A tyrosine on a strand of the bacterial small ribosomal subunit protein bS16 stands out in a site made largely of aliphatic side chains and polar loops. This protein is the target, and the binder is a 63-residue minibinder with two helices.

Target sequence: MLKIRLTRIGAPKKPCYRIIVTEARSPRDATYTDLVGTYNPMTNPETVVINAEKALYWIGKGAQPTDTVARLLKKAGVVNSN

Starting binder: SDEDIDEAKALRIILIVVVKIAKKRLKKAKPGSKEAKEIEAQINRLENFIEVLKKIINEAENQ

Backbone model:
């Protein structure tokens, strides 16, 4: 199962992210299937660099950001379908 | 945790950009084609995630 994930980079108080696609059973290494882009919220305006063709391709293959959503829904006690 | 909330904010912004691009591609696809139906389904799924993330972020910030 393919997932869209964020890998935090940068300094501890200066978050910056890489947008990656991984397989769900590839848990421990930085082995990712593809690099889709980067996001830096510390710039003004914030910087978003996304390869749209890669993003749409992997979403079409079924890649989903569901782990992050599922974790946050569990912690918040919110129950939602889908 | 605080790291999950930061990730949620970043992810929401990224998904909004992806949806905007997908909508532009949908306009170029032939209406009713297999390509158009797949793009539309992905947009709907992503918009649902965007709304869920918005609610979670708002709840965390309103504490």
């Amino acid at each position: 199962m393919l997932k869209i994930r964020l890998t935090r980079i940068g300094a501890p108080k200066k978050p910056c992210y890489r947008i990656i696609v991984t397989e769900a059973r590839s848990p421990r290494d930085a082995t990712y299937t593809d690099l889709v882009g980067t996001y830096n919220p510390m710039t003004n305006p914030e910087t978003v660099v996304i390869n749209a063709e890669k993003a749409l391709y992997w979403i079409g293959k079924g890649a989903q950001p569901t782990d992050t959503v599922a974790r946050l829904l569990k912690k918040a006690g919110v129950v939602n379908s889908n | 945790s605080d790291e999950d909330i930061d990730e949620a904010k970043a992810l929401r912004i990224i998904l909004i950009v992806v949806v905007k691009i997908a909508k532009k591609r949908l306009k170029k696809a032939k209406p009713g084609s297999k390509e158009a139906k797949e793009i539309e389904a992905q947009i709907n799924r992503l918009e649902n995630f965007i709304e869920v993330l918005k609610k979670i972020i708002n709840e965390a910030e309103n504490q």

All structures and outcomes here are computed, so each ranking reflects a prediction about the interface and not a laboratory measurement. Mutations are always in the binder, and each trial is made on and compared with the baseline, the best design so far.

## Trial 1: Leu11His and Arg25Lys

Both mutations lie in helix 1. The starting binder has no reliable placement on the target, so the old residues have no contacts to assign. The variant ranks worse and is dropped. Its placement is also uncertain, leaving the decline without a structural explanation.

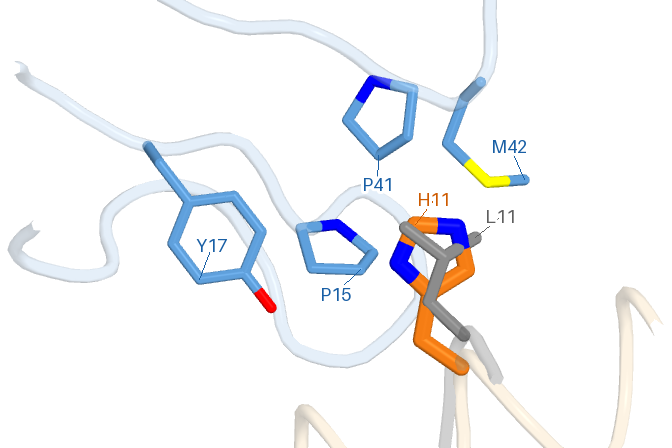
Leu11His, with the old binder laid onto the new pose, shows the old side chain in gray, the new one in orange and target Pro15, Tyr17, Pro41 and Met42 in blue. These views use one predicted model apiece and draw its polar contacts as dashes; only those that persist from model to model count as bonds in the text.

## Trial 2: Asp6Val and Phe49Glu

Asp6Val removes a charge from helix 1 and Phe49Glu adds one to helix 2, again at positions with no known partners. Predicted binding is essentially unchanged, and the start remains the baseline. The binder still lacks a dependable pose, so little can be read into either position.

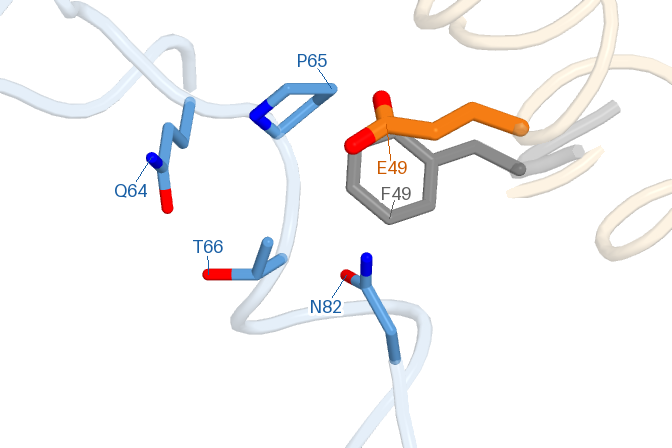
Phe49Glu is shown with target Gln64, Pro65, Thr66 and Asn82.

## Trial 3: Ala8Phe and Val52Phe

Each helix gains an aromatic ring in place of a small side chain whose contacts are undefined. The pair is expected to reduce affinity and is not kept. The docking stays unresolved, suggesting that hydrophobic bulk alone is not enough.

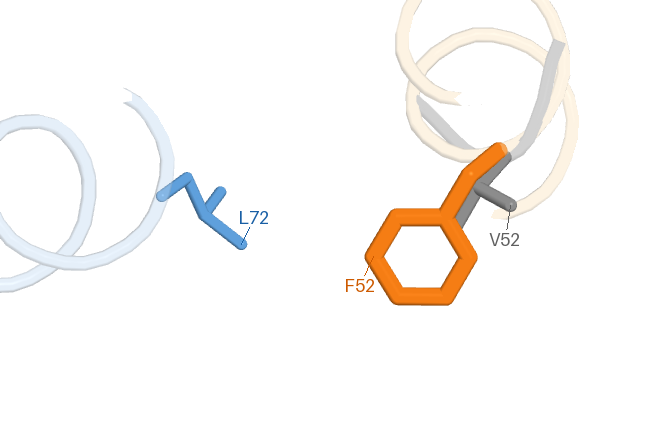
Val52Phe appears with target Leu72, with the old binder laid onto the new pose.

## Trial 4: Asp6Ile and Leu11Tyr

These mutations replace an acid and a leucine in helix 1, neither with established contacts. The modelled interface improves, and both enter the baseline.

The binder now adopts a well-defined pose. Its Ile6 rests against target Tyr17 and Tyr39, while its Tyr11 meets target Pro65 and Val69. Covering these largely nonpolar patches plausibly anchors the helix, though the trial cannot divide the credit.

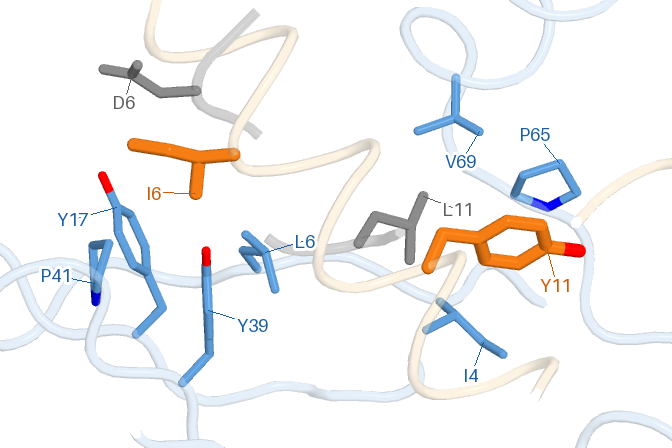
Leu11Tyr and Asp6Ile are shown with target residues including Tyr17, Tyr39, Pro65 and Val69.

## Trial 5: Glu7Trp

Glu7Trp replaces a helix 1 glutamate that touches target Leu6 and hydrogen-bonds to target Thr66. Predicted binding is reduced, so the glutamate stays. The variant can no longer be placed with confidence. A rigid indole probably fits poorly where a flexible polar side chain reaches the loop.

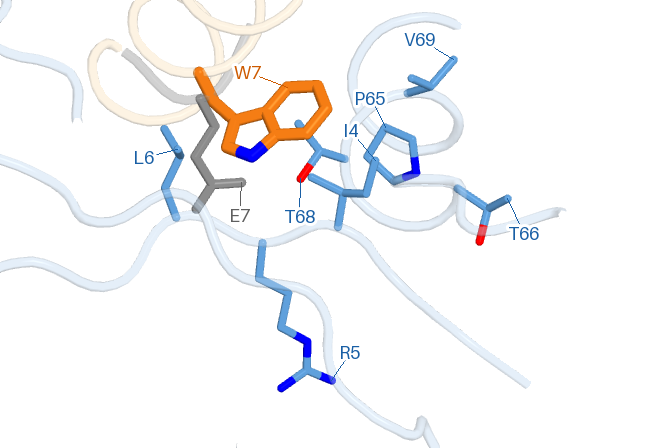
Glu7Trp is drawn among target residues including Leu6, Pro65, Thr66 and Thr68.

## Trial 6: Glu7Phe and Arg25Tyr

Glu7Phe alters the same partner of target Thr66, and Arg25Tyr replaces a residue farther along helix 1 that grazes target Leu56. The design ranks worse and is set aside.

Binder Phe7 contacts target Ile4, Arg5, Leu6, Pro65 and Thr68, and binder Tyr25 lies on target Leu56 with a hydrogen bond to target Glu53. Although other contacts also form, the bond to target Thr66 disappears and helix 2 loses its packing on target Val78. These losses may outweigh the gains.

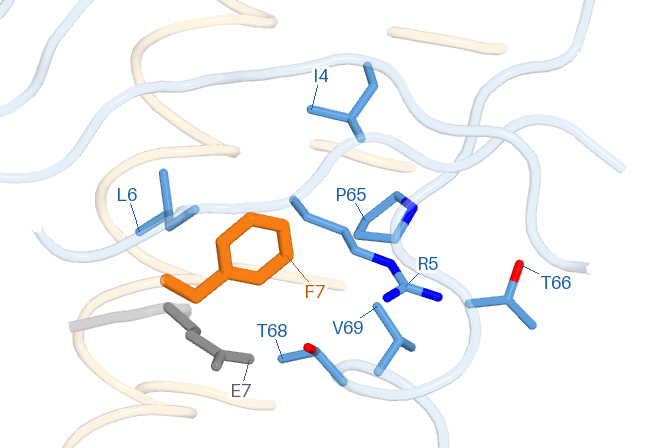
Glu7Phe is shown with target residues including Ile4, Arg5, Leu6, Pro65 and Thr68.

## Trial 7: Ile13Tyr

Ile13Tyr enlarges a helix 1 residue that sits against target Val48. This mutation is expected to enhance affinity and is carried forward.

The tyrosine keeps that contact, reaches target Tyr39 and hydrogen-bonds to target Glu46. Neighbouring binder Ile14 also gains a contact with target Ile50. The ring likely spans this strand surface better than the shorter isoleucine.

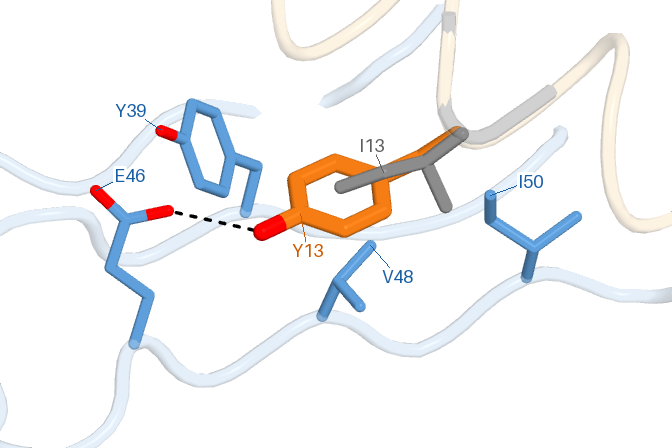
Ile13Tyr appears with target Tyr39, Glu46, Val48 and Ile50.

## Trial 8: Val18Trp

Val18Trp changes a helix 1 valine nestled against Ala55, Leu56 and Ile59 on a target helix. The modelled interface deteriorates sharply, and the valine is retained. No trustworthy pose remains, most likely because the closely packed helices leave no room for tryptophan.

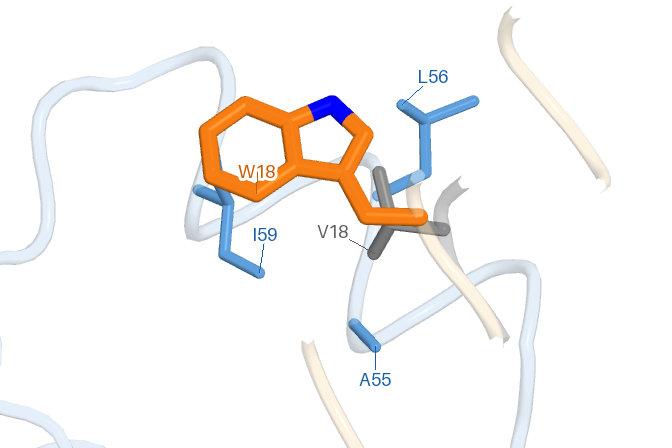
Val18Trp is drawn with target Ala55, Leu56 and Ile59.

## Trial 9: Phe49Thr and Ala60Leu

In helix 2, Phe49Thr removes a ring that leans on target Val78, and Ala60Leu extends a residue with no persistent target contact. The variant ranks far better and becomes the baseline.

Binder Thr49 contacts target Leu73 and Ser81 and hydrogen-bonds to that serine's backbone, whereas binder Leu60 only brushes target Leu72. Binder Arg45 and Leu46 also engage target Asn82, by a backbone hydrogen bond and by packing respectively. A small polar residue may let the target's terminal loop settle against helix 2, but neither mutation is tested alone.

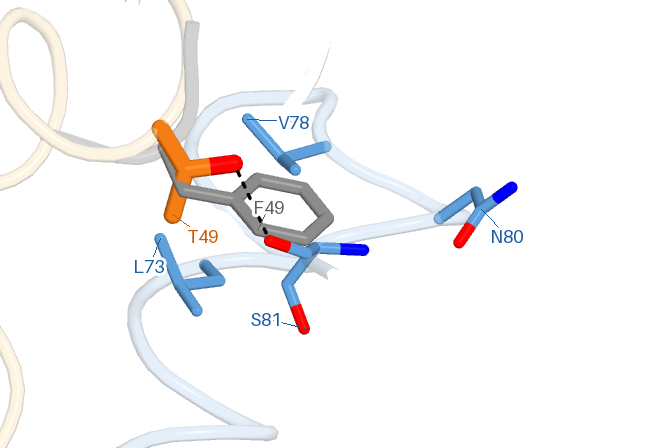
Phe49Thr is shown with target Leu73, Val78, Asn80 and Ser81.

## Trial 10: Thr49Glu and Ile56Leu

Thr49Glu replaces the threonine bonded to target Ser81, while Ile56Leu reshapes a helix 2 residue lying on target Leu72, Leu73 and Ala76. Predicted binding is reduced, and neither is adopted.

Binder Glu49 hardly reaches target Leu73, binder Leu56 keeps only target Leu72, and the contacts of binder Arg45 and Leu46 with target Asn82 vanish. Disruption at the loop, looser helix packing or both could be responsible.

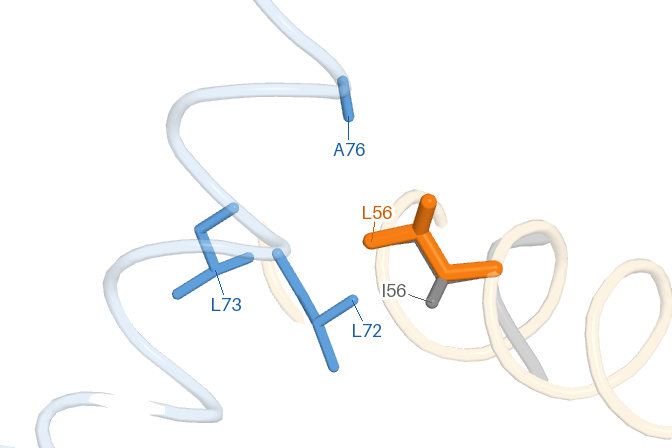
Ile56Leu appears with target Leu72, Leu73 and Ala76.

## Trial 11: Ile21Leu and Ala22Leu

In helix 1, Ile21Leu changes a residue touching target Ala52 and Leu56, and Ala22Leu enlarges one with no consistent partner. The modelled interface improves, so both join the baseline.

Binder Leu21 adds target Glu53 to the earlier contacts, and binder Leu22 reaches target Leu56. Fuller burial of that target leucine may explain the gain, even though binder Lys9 and Ile14 give up some packing.

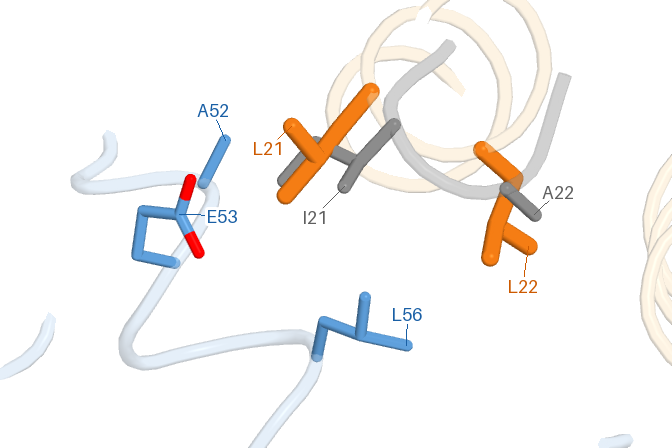
Ile21Leu and Ala22Leu are drawn with target Ala52, Glu53 and Leu56.

## Trial 12: Tyr13Phe

Tyr13Phe strips the hydroxyl from the residue that covers target Tyr39 and Val48 and bonds to target Glu46. The ranking is about the same, and the baseline keeps tyrosine. Phenylalanine touches the same residues without the hydrogen bond, which suggests that the ring supplies most of the benefit here.

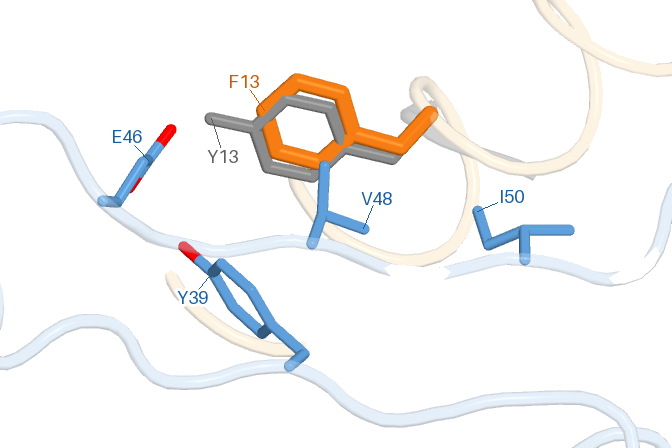
Tyr13Phe is shown with target Tyr39, Glu46, Val48 and Ile50.

## Trial 13: Tyr11Arg and Leu22Phe

Tyr11Arg puts a charge where helix 1 meets target Pro65 and Val69, and Leu22Phe enlarges a residue resting on target Leu56. Together they are expected to reduce affinity greatly and are discarded. The binder loses its defined pose. Burying arginine against a nonpolar patch is a plausible cause, although crowding by the phenylalanine cannot be excluded.

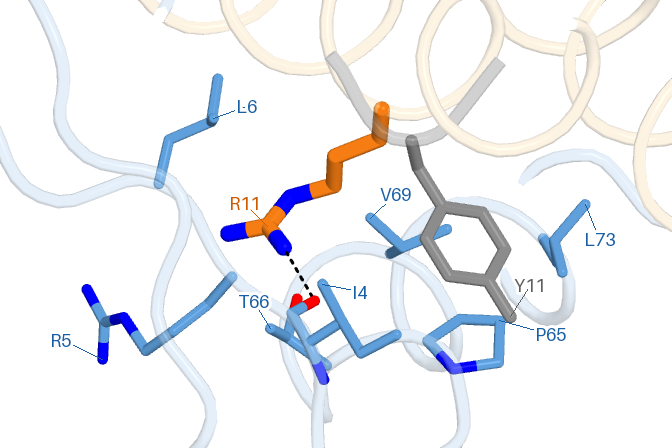
Tyr11Arg appears among target residues including Ile4, Pro65, Val69 and Leu73.

## Trial 14: Gln42Met and Leu46Phe

In helix 2, Gln42Met replaces a residue that skims target Leu56, Ile59 and Asn82, and Leu46Phe replaces one lying against that asparagine. Predicted binding is about unchanged, and the baseline stands. Binder Met42 finds no lasting contact and binder Phe46 keeps the leucine's partner, as might be expected at a tolerant rim.

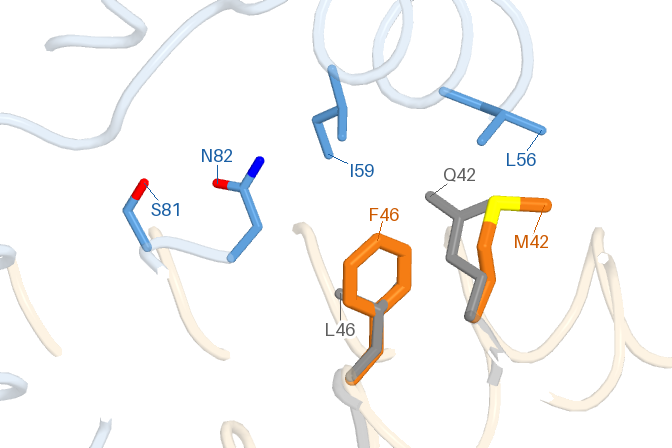
Leu46Phe and Gln42Met are drawn with target Leu56, Ile59, Ser81 and Asn82.

## Trial 15: Lys24Arg and Lys55Asn

These mutations replace a lysine in each helix, neither in regular contact with the target. The variant ranks roughly level with the baseline and is not kept. The new side chains also stay off the target, which probably accounts for the lack of effect.

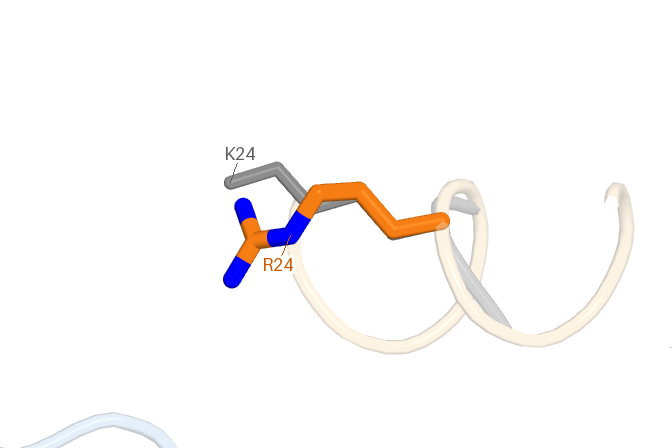
Lys24Arg is shown with no target residue near enough to draw.

## Trial 16: Ile6Ala and Val17Ala

In helix 1, Ile6Ala trims a residue on target Tyr17 and Tyr39, and Val17Ala trims one on target Ile50 and Ala52. The modelled interface holds about steady, with no change of baseline.

Binder Ala6 retains target Tyr17, and binder Ala17 retains target Ile50. Nearby contacts rearrange, with binder Lys9 meeting target Tyr39, and may compensate. Neither larger side chain seems essential.

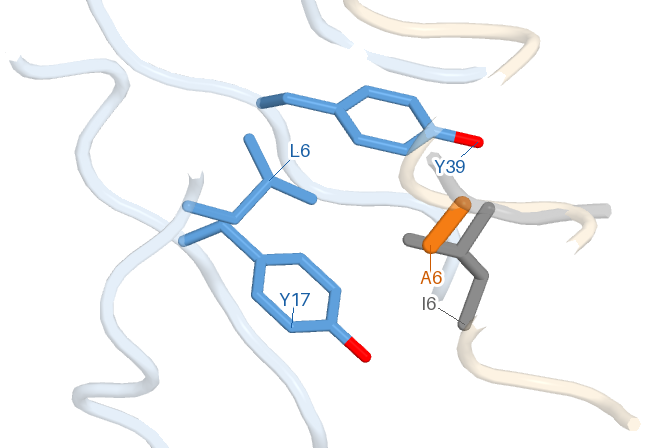
Ile6Ala appears with target Leu6, Tyr17 and Tyr39.

## Trial 17: Glu7Gln

Glu7Gln neutralizes the glutamate, which in this baseline bonds to target Thr66 and touches target Thr68. Predicted binding is effectively unchanged, and glutamate remains. Glutamine makes the same contacts. Given how the aromatic replacements fare, hydrogen bonding and a slim shape appear to matter more here than charge.

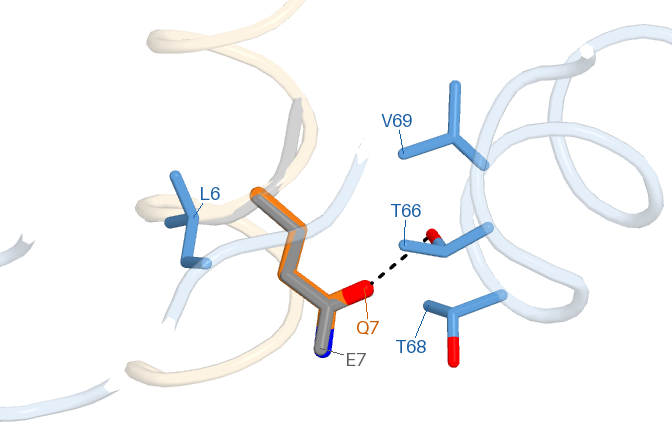
Glu7Gln is drawn with target Leu6, Thr66, Thr68 and Val69.

## Trial 18: Val17Ala and Gln42Met

Val17Ala shortens the residue on target Ile50 and Ala52, while Gln42Met changes the one in glancing contact with target Leu56, Ile59 and Asn82. Little change in affinity is expected, and neither is carried forward. The alanine keeps target Ile50, which binder Ile14 lets go, and the methionine just grazes target Leu56. The lost contacts appear dispensable.

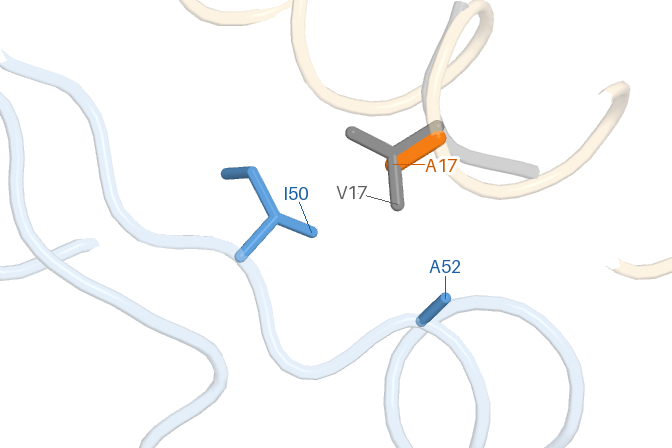
Val17Ala is shown with target Ile50 and Ala52.

## Trial 19: Asp4Thr and Tyr13Asp

Asp4Thr alters an early helix 1 residue touching target Thr68, and Tyr13Asp removes the ring that meets target Tyr39, Glu46 and Val48. The design ranks far worse, leaving the baseline in place.

Its position on the target becomes uncertain. Aspartate would give up the aromatic packing and bring a negative charge near target Glu46, a likely penalty, though Asp4Thr may contribute.

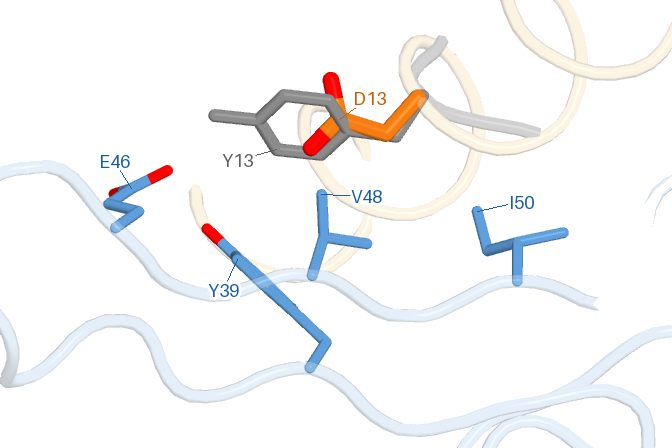
Tyr13Asp appears with target Tyr39, Glu46, Val48 and Ile50, with the variant laid onto the earlier design's pose.

## The resulting design

The best design is the one from trial 11, which ranks far better than the start. It carries Asp6Ile, Leu11Tyr, Ile13Tyr, Ile21Leu, Ala22Leu, Phe49Thr and Ala60Leu.

Final binder: SDEDIIEAKAYRYILIVVVKLLKKRLKKAKPGSKEAKEIEAQINRLENTIEVLKKIINELENQ

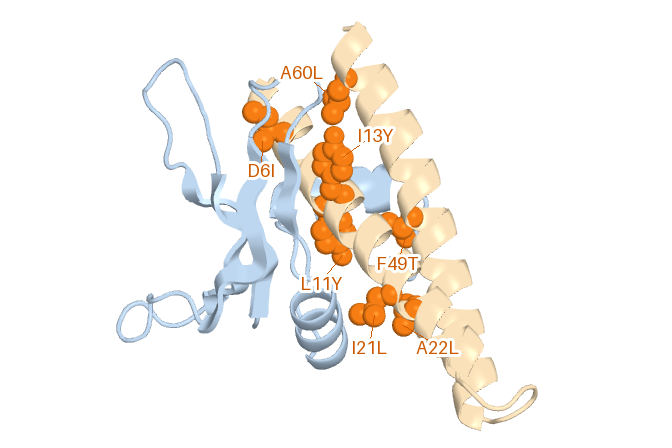
The whole final complex shows the target in pale blue and the binder in pale orange, with side chains that differ from the start as orange spheres.

## What the target wants

The predictions favor a mostly nonpolar face on binder helix 1. The clearest preference is an aromatic ring at position 13, over target Tyr39 and Val48, with the hydroxyl optional. Binder position 7 suits glutamate or glutamine bonded to target Thr66, and position 18 suits a compact residue such as valine. Paired mutations support tyrosine at binder position 11, against target Pro65 and Val69, and leucines at binder positions 21 and 22, around target Leu56.

On helix 2, also on paired evidence, the predictions favor binder Thr49 at the backbone of target Ser81 and binder Ile56 against target Leu72, Leu73 and Ala76. Binder positions 6, 17, 24, 42, 46 and 55 tolerate the replacements tried on the final design. The changes to avoid in the binder are large rings at 7 or 18 and, less certainly, charged side chains at 11, 13 or 49.